Nanobody mutations against a Boletales DNA helicase: a worked example

The target is a DNA 3'-5' helicase from Boletales, and the binder is a nanobody, a single-domain antibody fragment. Residues are numbered sequentially along each chain shown.

Target sequence: MSSRQNVIPSIDEISATVYSTFRFQPCPWQIRSARAQLEAKDVITISPTGSGKTLCFWIPLLFHNRVMILITPLNILGDKNVDELKDINIPAICLKAKSATDKAFKDIAAAKYRVIIVSPERVLSDKRFDILWAN

Starting nanobody sequence: QVQLQESGGGLVQPGGSLRLSCAASGSIFSIIMMGWYRQDPGKGRELVALIFINGRIRYAGSVKGRFTISRDNAKNTVYLEMSSLKPEDTAVYYCNALAAPSAFIYELFWGQGTQVTVSS

Predicted complex (target, then binder):
């Protein structure tokens, strides 16, 4: 009980962790969006900037050990985001035709990645995903 | 937050039938897959059946022809009709869903499990 109620970090904790990790201070709306995701609440993030949206997805990863699957058209998220996560020691993979190898799926099954970025079409059609949902 | 609620488990004689249900509720933007898994104590979860939003279905070889997965999109509910049950089908059955509480980010959610026991 106490760990669930104490899992939600304060505004100051989020700011300090983001600074130590990314070397900049997050904006208040980024903090609010991240807290809402950590609280598992419905949140529609209304942001005027496109450049700040990916931080909202990454902040929860600093406070939870869950694997995140981003199912989105790859023109939104891709190799640049994998590089950003690698820079903060969060292993990630973007599954494209070239990188969607049998080895990549074995590594995913072994929980070697915290973030998996993939298109909806690939999830629906590539049967190698089917065995991954057990974990 | 997405919550999955299983029902329909119980004790049945070999050759009998059961229907399992799993209803998804809570904050749901999209569900692209729902499935059934089963687990013996001390072992990993074994795939039983999957159903995808595009209509694709997959069964484990051990249940093919005996089990049928289906869904009711209006109720966000998946069903597992189990027939010709064998003692080997005894397990805790778990429902899961690959769902997005909001746009773009999908997570794997699990139910609490329901016991199915096939015993004479």
């Amino acid at each position: 009980m106490s760990s669930r109620q104490n899992v939600i970090p304060s505004i100051d904790e989020i700011s300090a962790t983001v600074y130590s990790t990314f070397r900049f201070q997050p904006c208040p709306w980024q903090i609010r969006s991240a807290r809402a995701q950590l609280e598992a609440k419905d949140v529609i993030t209304i942001s005027p900037t496109g450049s700040g949206k990916t931080l909202c997805f990454w902040i929860p990863l600093l406070f939870h050990n869950r694997v995140m699957i981003l199912i989105t058209p790859l023109n939104i998220l891709g190799d640049k985001n994998v590089d950003e996560l690698k820079d903060i020691n969060i292993p990630a993979i973007c599954l494209k035709a070239k990188s969607a190898t049998d080895k990549a799926f074995k590594d995913i099954a072994a929980a070697k990645y915290r973030v998996i970025i993939v298109s909806p079409e690939r999830v629906l059609s590539d049967k190698r995903f089917d065995i991954l949902w057990a974990n | 937050q997405v919550q999955l609620q299983e029902s329909g488990g119980g004790l049945v004689q070999p050759g009998g039938s059961l229907r399992l249900s799993c209803a998804a509720s809570g904050s749901i933007f999209s569900i692209i897959m729902m499935g059934w898994y089963r687990q013996d104590p001390g072992k990993g979860r074994e795939l039983v059946a999957l159903i995808f939003i595009n209509g694709r279905i997959r069964y484990a070889g051990s249940v093919k022809g005996r089990f049928t997965i289906s869904r009711d999109n209006a109720k966000n509910t998946v069903y597992l009709e189990m027939s010709s049950l064998k003692p080997e089908d005894t397990a805790v059955y778990y429902c899961n869903a690959l769902a997005a509480p909001s746009a773009f980010i999908y997570e794997l959610f699990w139910g609490q499990g329901t016991q199915v026991t096939v015993s004479s």

No laboratory measurements were used; the structures and the effects on binding described here are all computational predictions.

The first design carried asparagine in place of Phe52, in the nanobody's second binding loop, CDR2. It underperformed the starting design by a wide margin in silico. Phe52 had packed against Leu124 and Asp130 of the target. With asparagine the model gave no reliable placement, so its new contacts cannot be read. A small polar side chain probably cannot replace the greasy surface that the phenylalanine ring offered Leu124. The starting design remained the template, meaning the best design so far, on which the next was built.

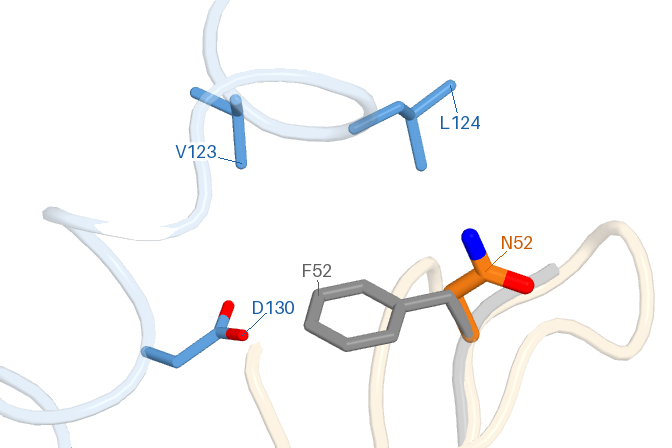
Asparagine in place of Phe52 (orange), laid onto the earlier design's pose with the old side chain in gray, near target residues Val123, Leu124 and Asp130 in blue. Dashes in these pictures mark polar contacts in a single prediction; the text counts only contacts that most of the models share.

The next design placed tyrosine in place of Phe52, and it outperformed the template in silico. Tyr52 still packed on Leu124 of the target, and it added hydrogen bonds to Asp130 and Trp133. Tyrosine is in effect phenylalanine with a hydroxyl group, so the likely benefit is that it kept the aromatic ring while gaining a polar partner. Elsewhere, the binder's Phe104 also picked up packing on Thr72. Tyr52 was carried forward in the new template.

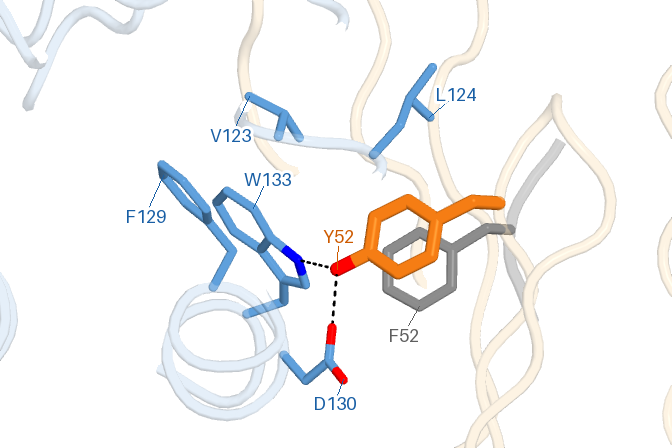
Tyrosine in place of Phe52, with target residues Val123, Leu124, Phe129, Asp130 and Trp133.

Two CDR2 mutations were then combined: tryptophan in place of Tyr52 and tyrosine in place of Arg58. The pair fell far short of the template in silico. In the template, Arg58 formed a salt bridge with the target's Asp130 and a hydrogen bond to the backbone of Lys127, while Tyr52 bonded to Asp130 and Trp133. Neither replacement was placed reliably. Losing the positive charge opposite Asp130 may have hurt, but the two mutations cannot be judged separately. The template was unchanged.

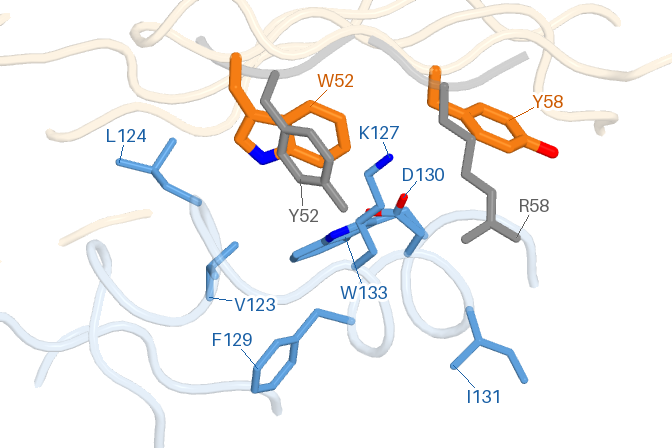
Tryptophan in place of Tyr52 and tyrosine in place of Arg58, with target residues Val123, Leu124, Lys127, Phe129, Asp130, Ile131 and Trp133.

Another CDR2 pair followed, with tyrosine in place of Ile53 and proline in place of Arg56. In silico it underperformed the template heavily. Ile53 had packed on Leu124 of the target; Tyr53 held no stable contact. Arg56 had bonded to the backbone of Leu124 and formed a salt bridge with Asp130, whereas Pro56 only grazed Leu124. Proline's side chain has neither charge nor hydrogen-bonding groups, which probably contributed. New hydrogen bonds from the binder's Ser27 and Tyr37 did not rescue the design, and the template stayed in place.

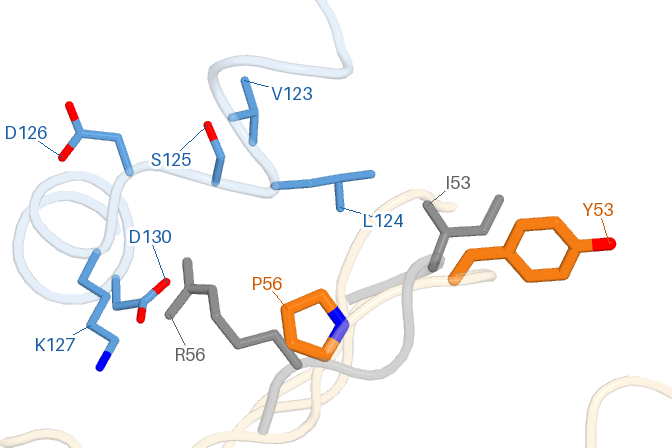
Proline in place of Arg56 and tyrosine in place of Ile53, with target residues Val123, Leu124, Ser125, Asp126, Lys127 and Asp130.

The following design had tyrosine in place of Ile32, in CDR1, and valine in place of Pro101, in CDR3. It outperformed the template in silico. Ile32 had packed on the target's Ile71, Val123 and Leu124; Tyr32 kept all three, reached Pro120 as well, and bonded to that residue's backbone. Val101 came into light contact with Ala40 and Lys41, where Pro101 had no lasting contact. Tyrosine's larger, partly polar side chain may explain some of the gain, though the pair was never separated. Both mutations entered the template.

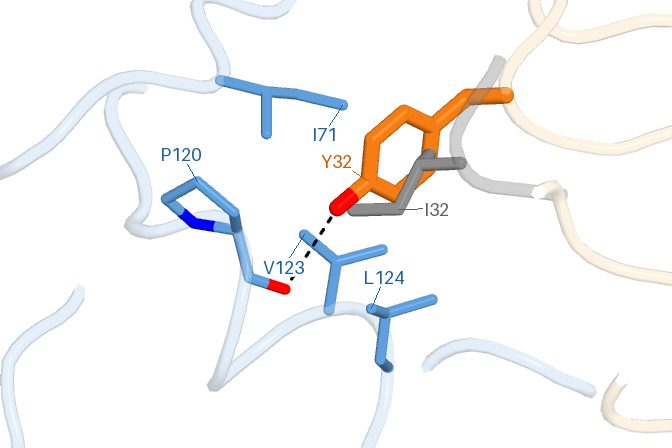
Tyrosine in place of Ile32, with target residues Ile71, Pro120, Val123 and Leu124.

Histidine in place of Asn54, in CDR2, was then joined with glutamine in place of Glu107, in CDR3. This design underperformed the template by a large margin in silico. His54 packed on the target's Leu124 much as Asn54 had. Gln107 still touched and hydrogen-bonded to Arg66, but the salt bridge made by Glu107 was gone, since glutamine carries no charge. That loss is a plausible cause, yet the binder's Arg56 also lost its salt bridge with Asp130, and the two mutations were made together. The template did not change.

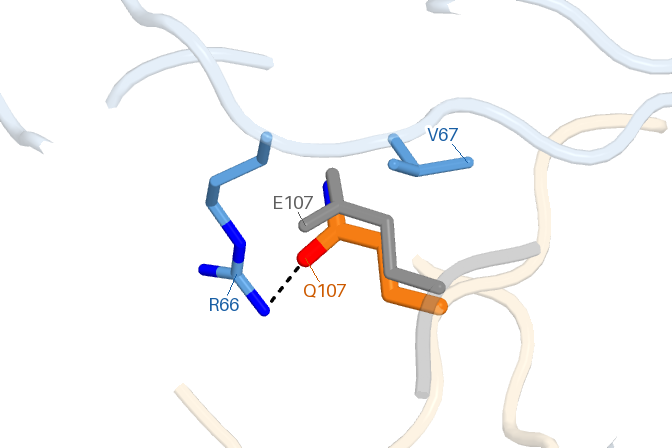
Glutamine in place of Glu107, with target residues Arg66 and Val67.

A single CDR3 mutation came next, valine in place of Tyr106, and it underperformed the template in silico. The backbone hydrogen bonds between position 106 and Ile69 of the target survived, as did packing on Ile71, but the side chain no longer packed on Ile69. Valine is much smaller than tyrosine, so it probably covers less of this greasy strand. The binder's Tyr32 also lost several contacts, including its bond to Pro120. Tyr106 was retained.

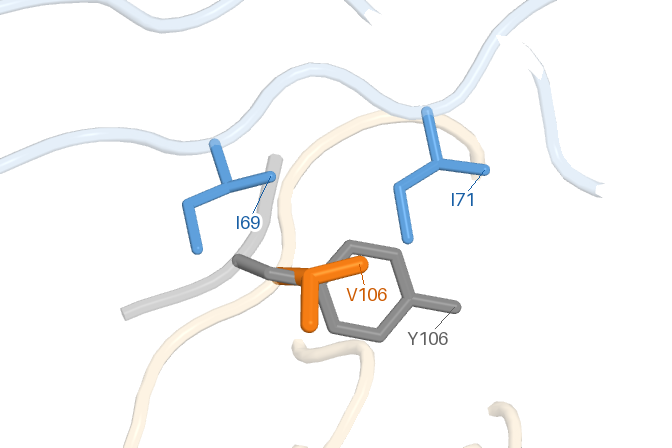
Valine in place of Tyr106, with target residues Ile69 and Ile71.

Lysine in place of Phe29, in CDR1, was tested alone and underperformed the template in silico. Phe29 had made only marginal contact with the target's Val43, while Lys29 packed on Asp42. Putting a positive side chain beside a negative one looks favorable on paper, so the contacts do not explain this result. The template kept Phe29.

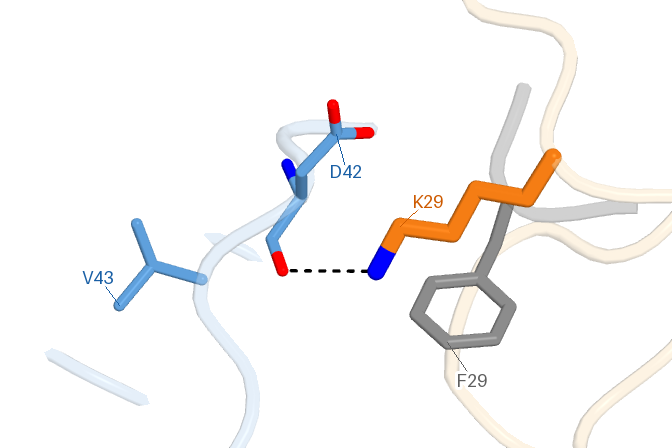
Lysine in place of Phe29, with target residues Asp42 and Val43.

Next, glutamine in place of Tyr32 was paired with asparagine in place of Tyr52. The design came out far behind the template in silico. Tyr32 had packed on four target residues, Ile71, Pro120, Val123 and Leu124, and Tyr52 had combined packing on Leu124 with hydrogen bonds to Asp130 and Trp133. Neither new side chain could be placed with confidence. Exchanging two aromatic rings for smaller polar groups probably cost greasy contact, but the share due to each is unknown. Both tyrosines stayed in the template.

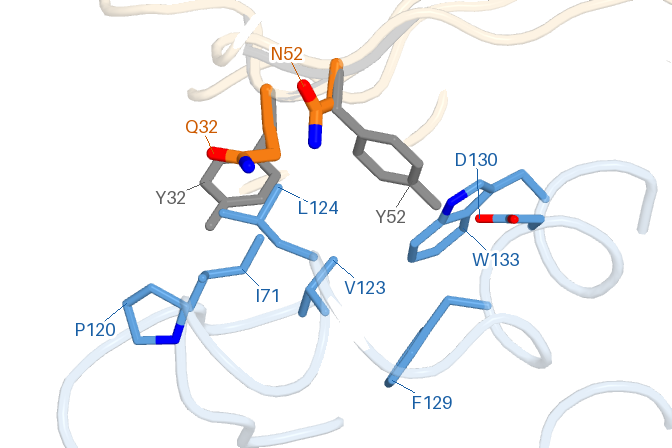
Glutamine in place of Tyr32 and asparagine in place of Tyr52, laid onto the earlier design's pose, with target residues Ile71, Pro120, Val123, Leu124, Phe129, Asp130 and Trp133.

Leucine in place of Asn96, at the start of CDR3, was a lone mutation, and it underperformed the template greatly in silico. The side chain of Asn96 had hydrogen-bonded to the backbone of the target's Trp133. Leu96 hardly met that residue. Leucine's side chain cannot form hydrogen bonds, which likely accounts for part of the damage. The binder's Arg58 also lost its bond to the Lys127 backbone. Asn96 was kept.

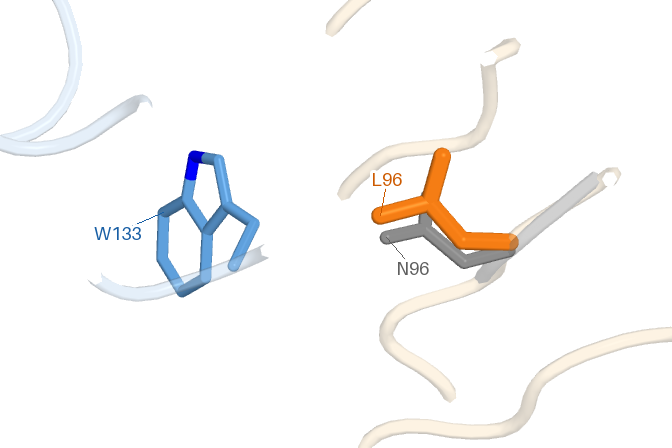
Leucine in place of Asn96, with the old binder laid onto the new pose and target residue Trp133 drawn.

Tryptophan in place of Arg56 was then combined with isoleucine in place of Phe104, in CDR3. In silico, this design underperformed the template. Trp56 packed on the target's Leu124 but gave up the backbone bond there and the salt bridge with Asp130. Ile104 kept its backbone bond to Ile71 and its packing on Phe57 and Thr72, while losing Leu70 and Leu77. The missing charge at 56 and the smaller side chain at 104 may both have mattered; the pair does not show which weighed more. Neither was adopted.

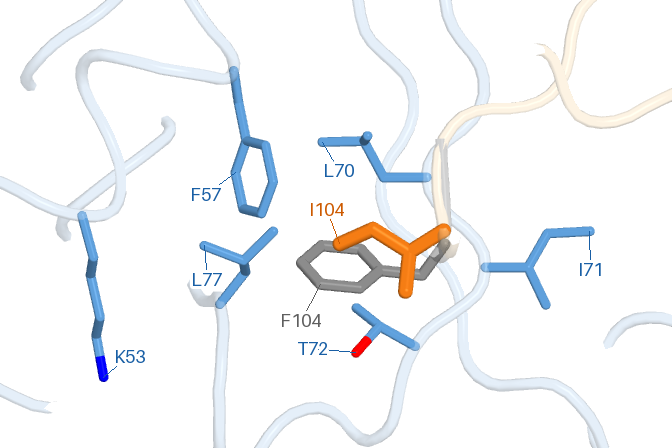
Isoleucine in place of Phe104, with target residues Lys53, Phe57, Leu70, Ile71, Thr72 and Leu77.

Phenylalanine in place of Arg56 and isoleucine in place of Val101 made up the next design, which underperformed the template by a wide margin in silico. Ile101 packed more firmly on the target's Ala40. Phe56, however, made only slight contact with Leu124 and lost the interactions of Arg56 with the Leu124 backbone and Asp130. The binder's Arg58 now lay close to the target's Lys127, a pairing of like charges. Loss of the positive charge at 56 is a reasonable suspect, though not an isolated one. The template held.

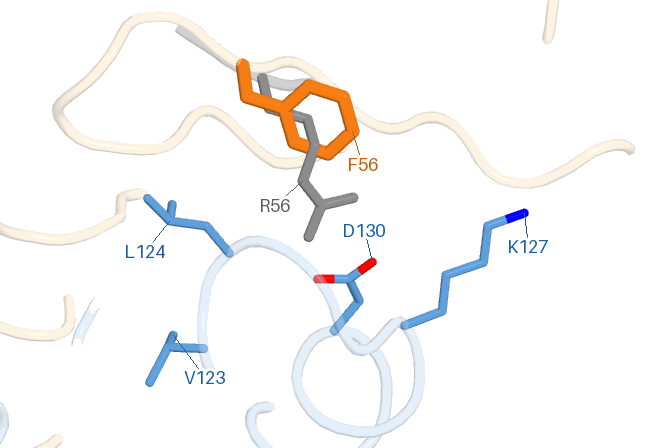
Phenylalanine in place of Arg56, with target residues Val123, Leu124, Lys127 and Asp130.

Glutamine in place of Tyr32 returned, this time with tryptophan in place of Glu107. The design outperformed the template in silico. Gln32 kept only the packing on Ile71 of the target, losing the other contacts of Tyr32. Trp107 gave up the salt bridge with Arg66 but packed across His64, Arg66, Val67 and Met68. The large aromatic surface of tryptophan probably offset what was lost, although the two mutations were not tested apart. Both were carried forward.

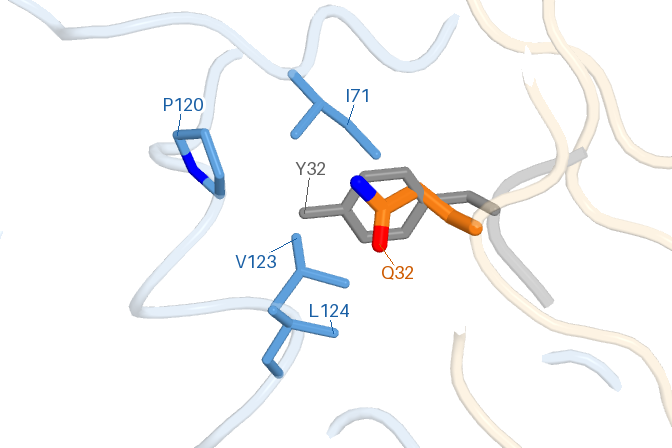
Glutamine in place of Tyr32, with target residues Ile71, Pro120, Val123 and Leu124.

Two CDR3 mutations, leucine in place of Ile105 and leucine in place of Phe109, were then made together, and the result underperformed the new template in silico. Leu105 still packed on the target's Met68 and Leu70 but exchanged Phe57 for Gln37. Phe109 had only skimmed Arg66, and Leu109 had no sustained contact. Swapping a greasy neighbor for a polar one may have weakened the predicted packing at 105. The template kept Ile105 and Phe109.

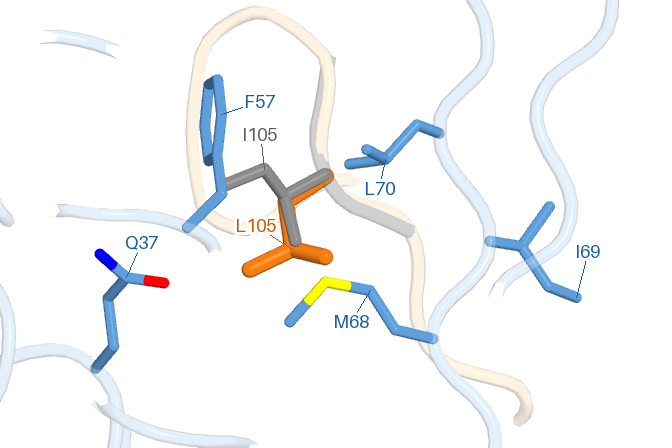
Leucine in place of Ile105, with target residues Gln37, Phe57, Met68, Ile69 and Leu70.

Lysine in place of Arg56 was joined with asparagine in place of Phe104, and the design underperformed the template severely in silico. Lys56 preserved the bond to the Leu124 backbone but not the salt bridge with Asp130, even though lysine is also positively charged. Asn104 kept its backbone bond to Ile71 and lost all packing on Phe57, Leu70, Thr72 and Leu77. A small polar side chain is a poor match for that mostly greasy pocket, a likely but unisolated cause. The template was left as it was.

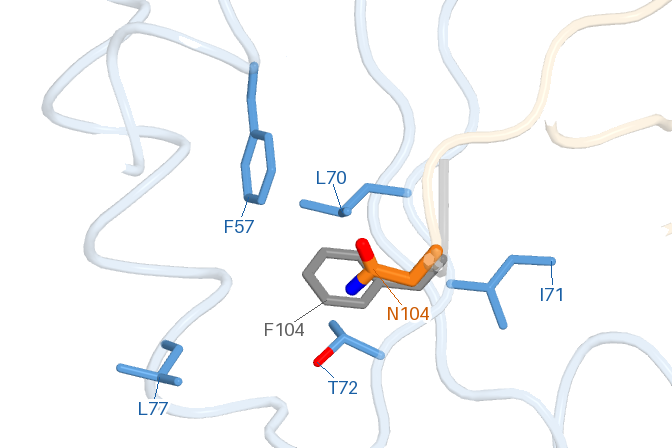
Asparagine in place of Phe104, with target residues Phe57, Leu70, Ile71, Thr72 and Leu77.

Asparagine in place of Arg58 and glutamate in place of Trp107 formed the next pair, which underperformed the template in silico. Asn58 still packed on and hydrogen-bonded to the target's Asp130, but the salt bridge and the bond to the Lys127 backbone were gone. Glu107 barely reached Arg66, where Trp107 had covered four residues. Less charge at 58 and less surface at 107 are both plausible reasons. Neither mutation was kept.

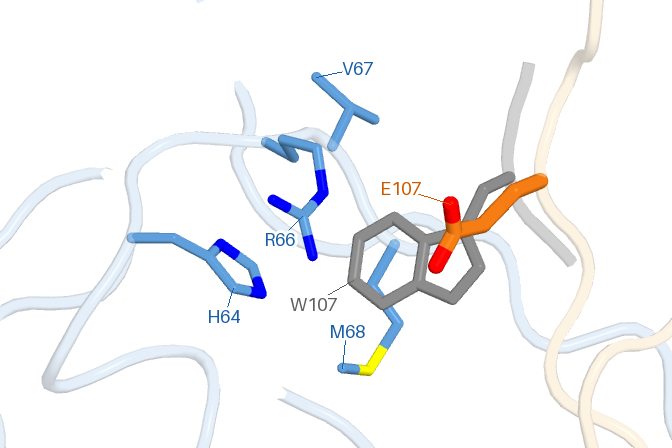
Glutamate in place of Trp107, with target residues His64, Arg66, Val67 and Met68.

The best design overall was therefore the one that introduced Gln32 and Trp107, which also carried Tyr52 and Val101. It far outperformed the starting design in silico.

Final nanobody sequence: QVQLQESGGGLVQPGGSLRLSCAASGSIFSIQMMGWYRQDPGKGRELVALIYINGRIRYAGSVKGRFTISRDNAKNTVYLEMSSLKPEDTAVYYCNALAAVSAFIYWLFWGQGTQVTVSS

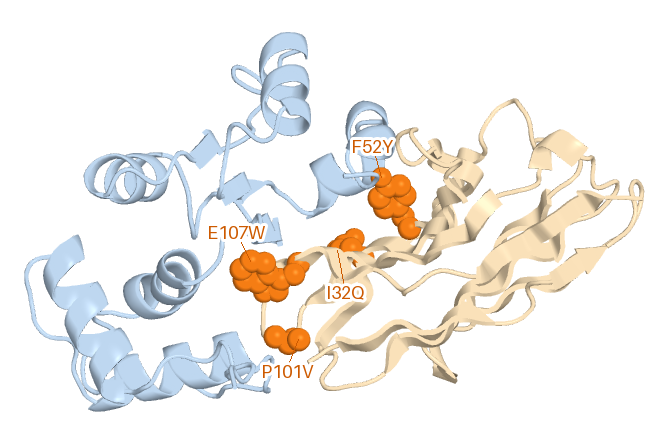
The whole final complex, with the target in pale blue, the binder in pale orange, and the side chains that differ from the start as orange spheres.

For this target, the predictions favor a binder that joins a charged, hydrogen-bonding CDR2 to a greasy CDR3. At position 52, tyrosine beat phenylalanine and asparagine failed, which points to an aromatic ring with a hydroxyl group; tryptophan also failed, but only alongside a change at 58. Arginine is favored at 56 and 58, facing Asp130. Every replacement there lost, though always with a partner mutation. Asn96 should keep its hydrogen bond to the Trp133 backbone.

In CDR3, Tyr106 is favored over valine, and Phe104 and Ile105 appear to suit the greasy residues around Phe57 and Leu70, though their replacements were tested only in pairs. Trp107 looks favorable for its broad contact, with the same caution. Position 32 seems more tolerant, since isoleucine, tyrosine and glutamine all appeared in successive templates. What to avoid is small or polar side chains at 52 and 104, uncharged ones at 56 and 58, and a greasy one at 96. Phe29 is better left alone, for reasons the contacts do not reveal.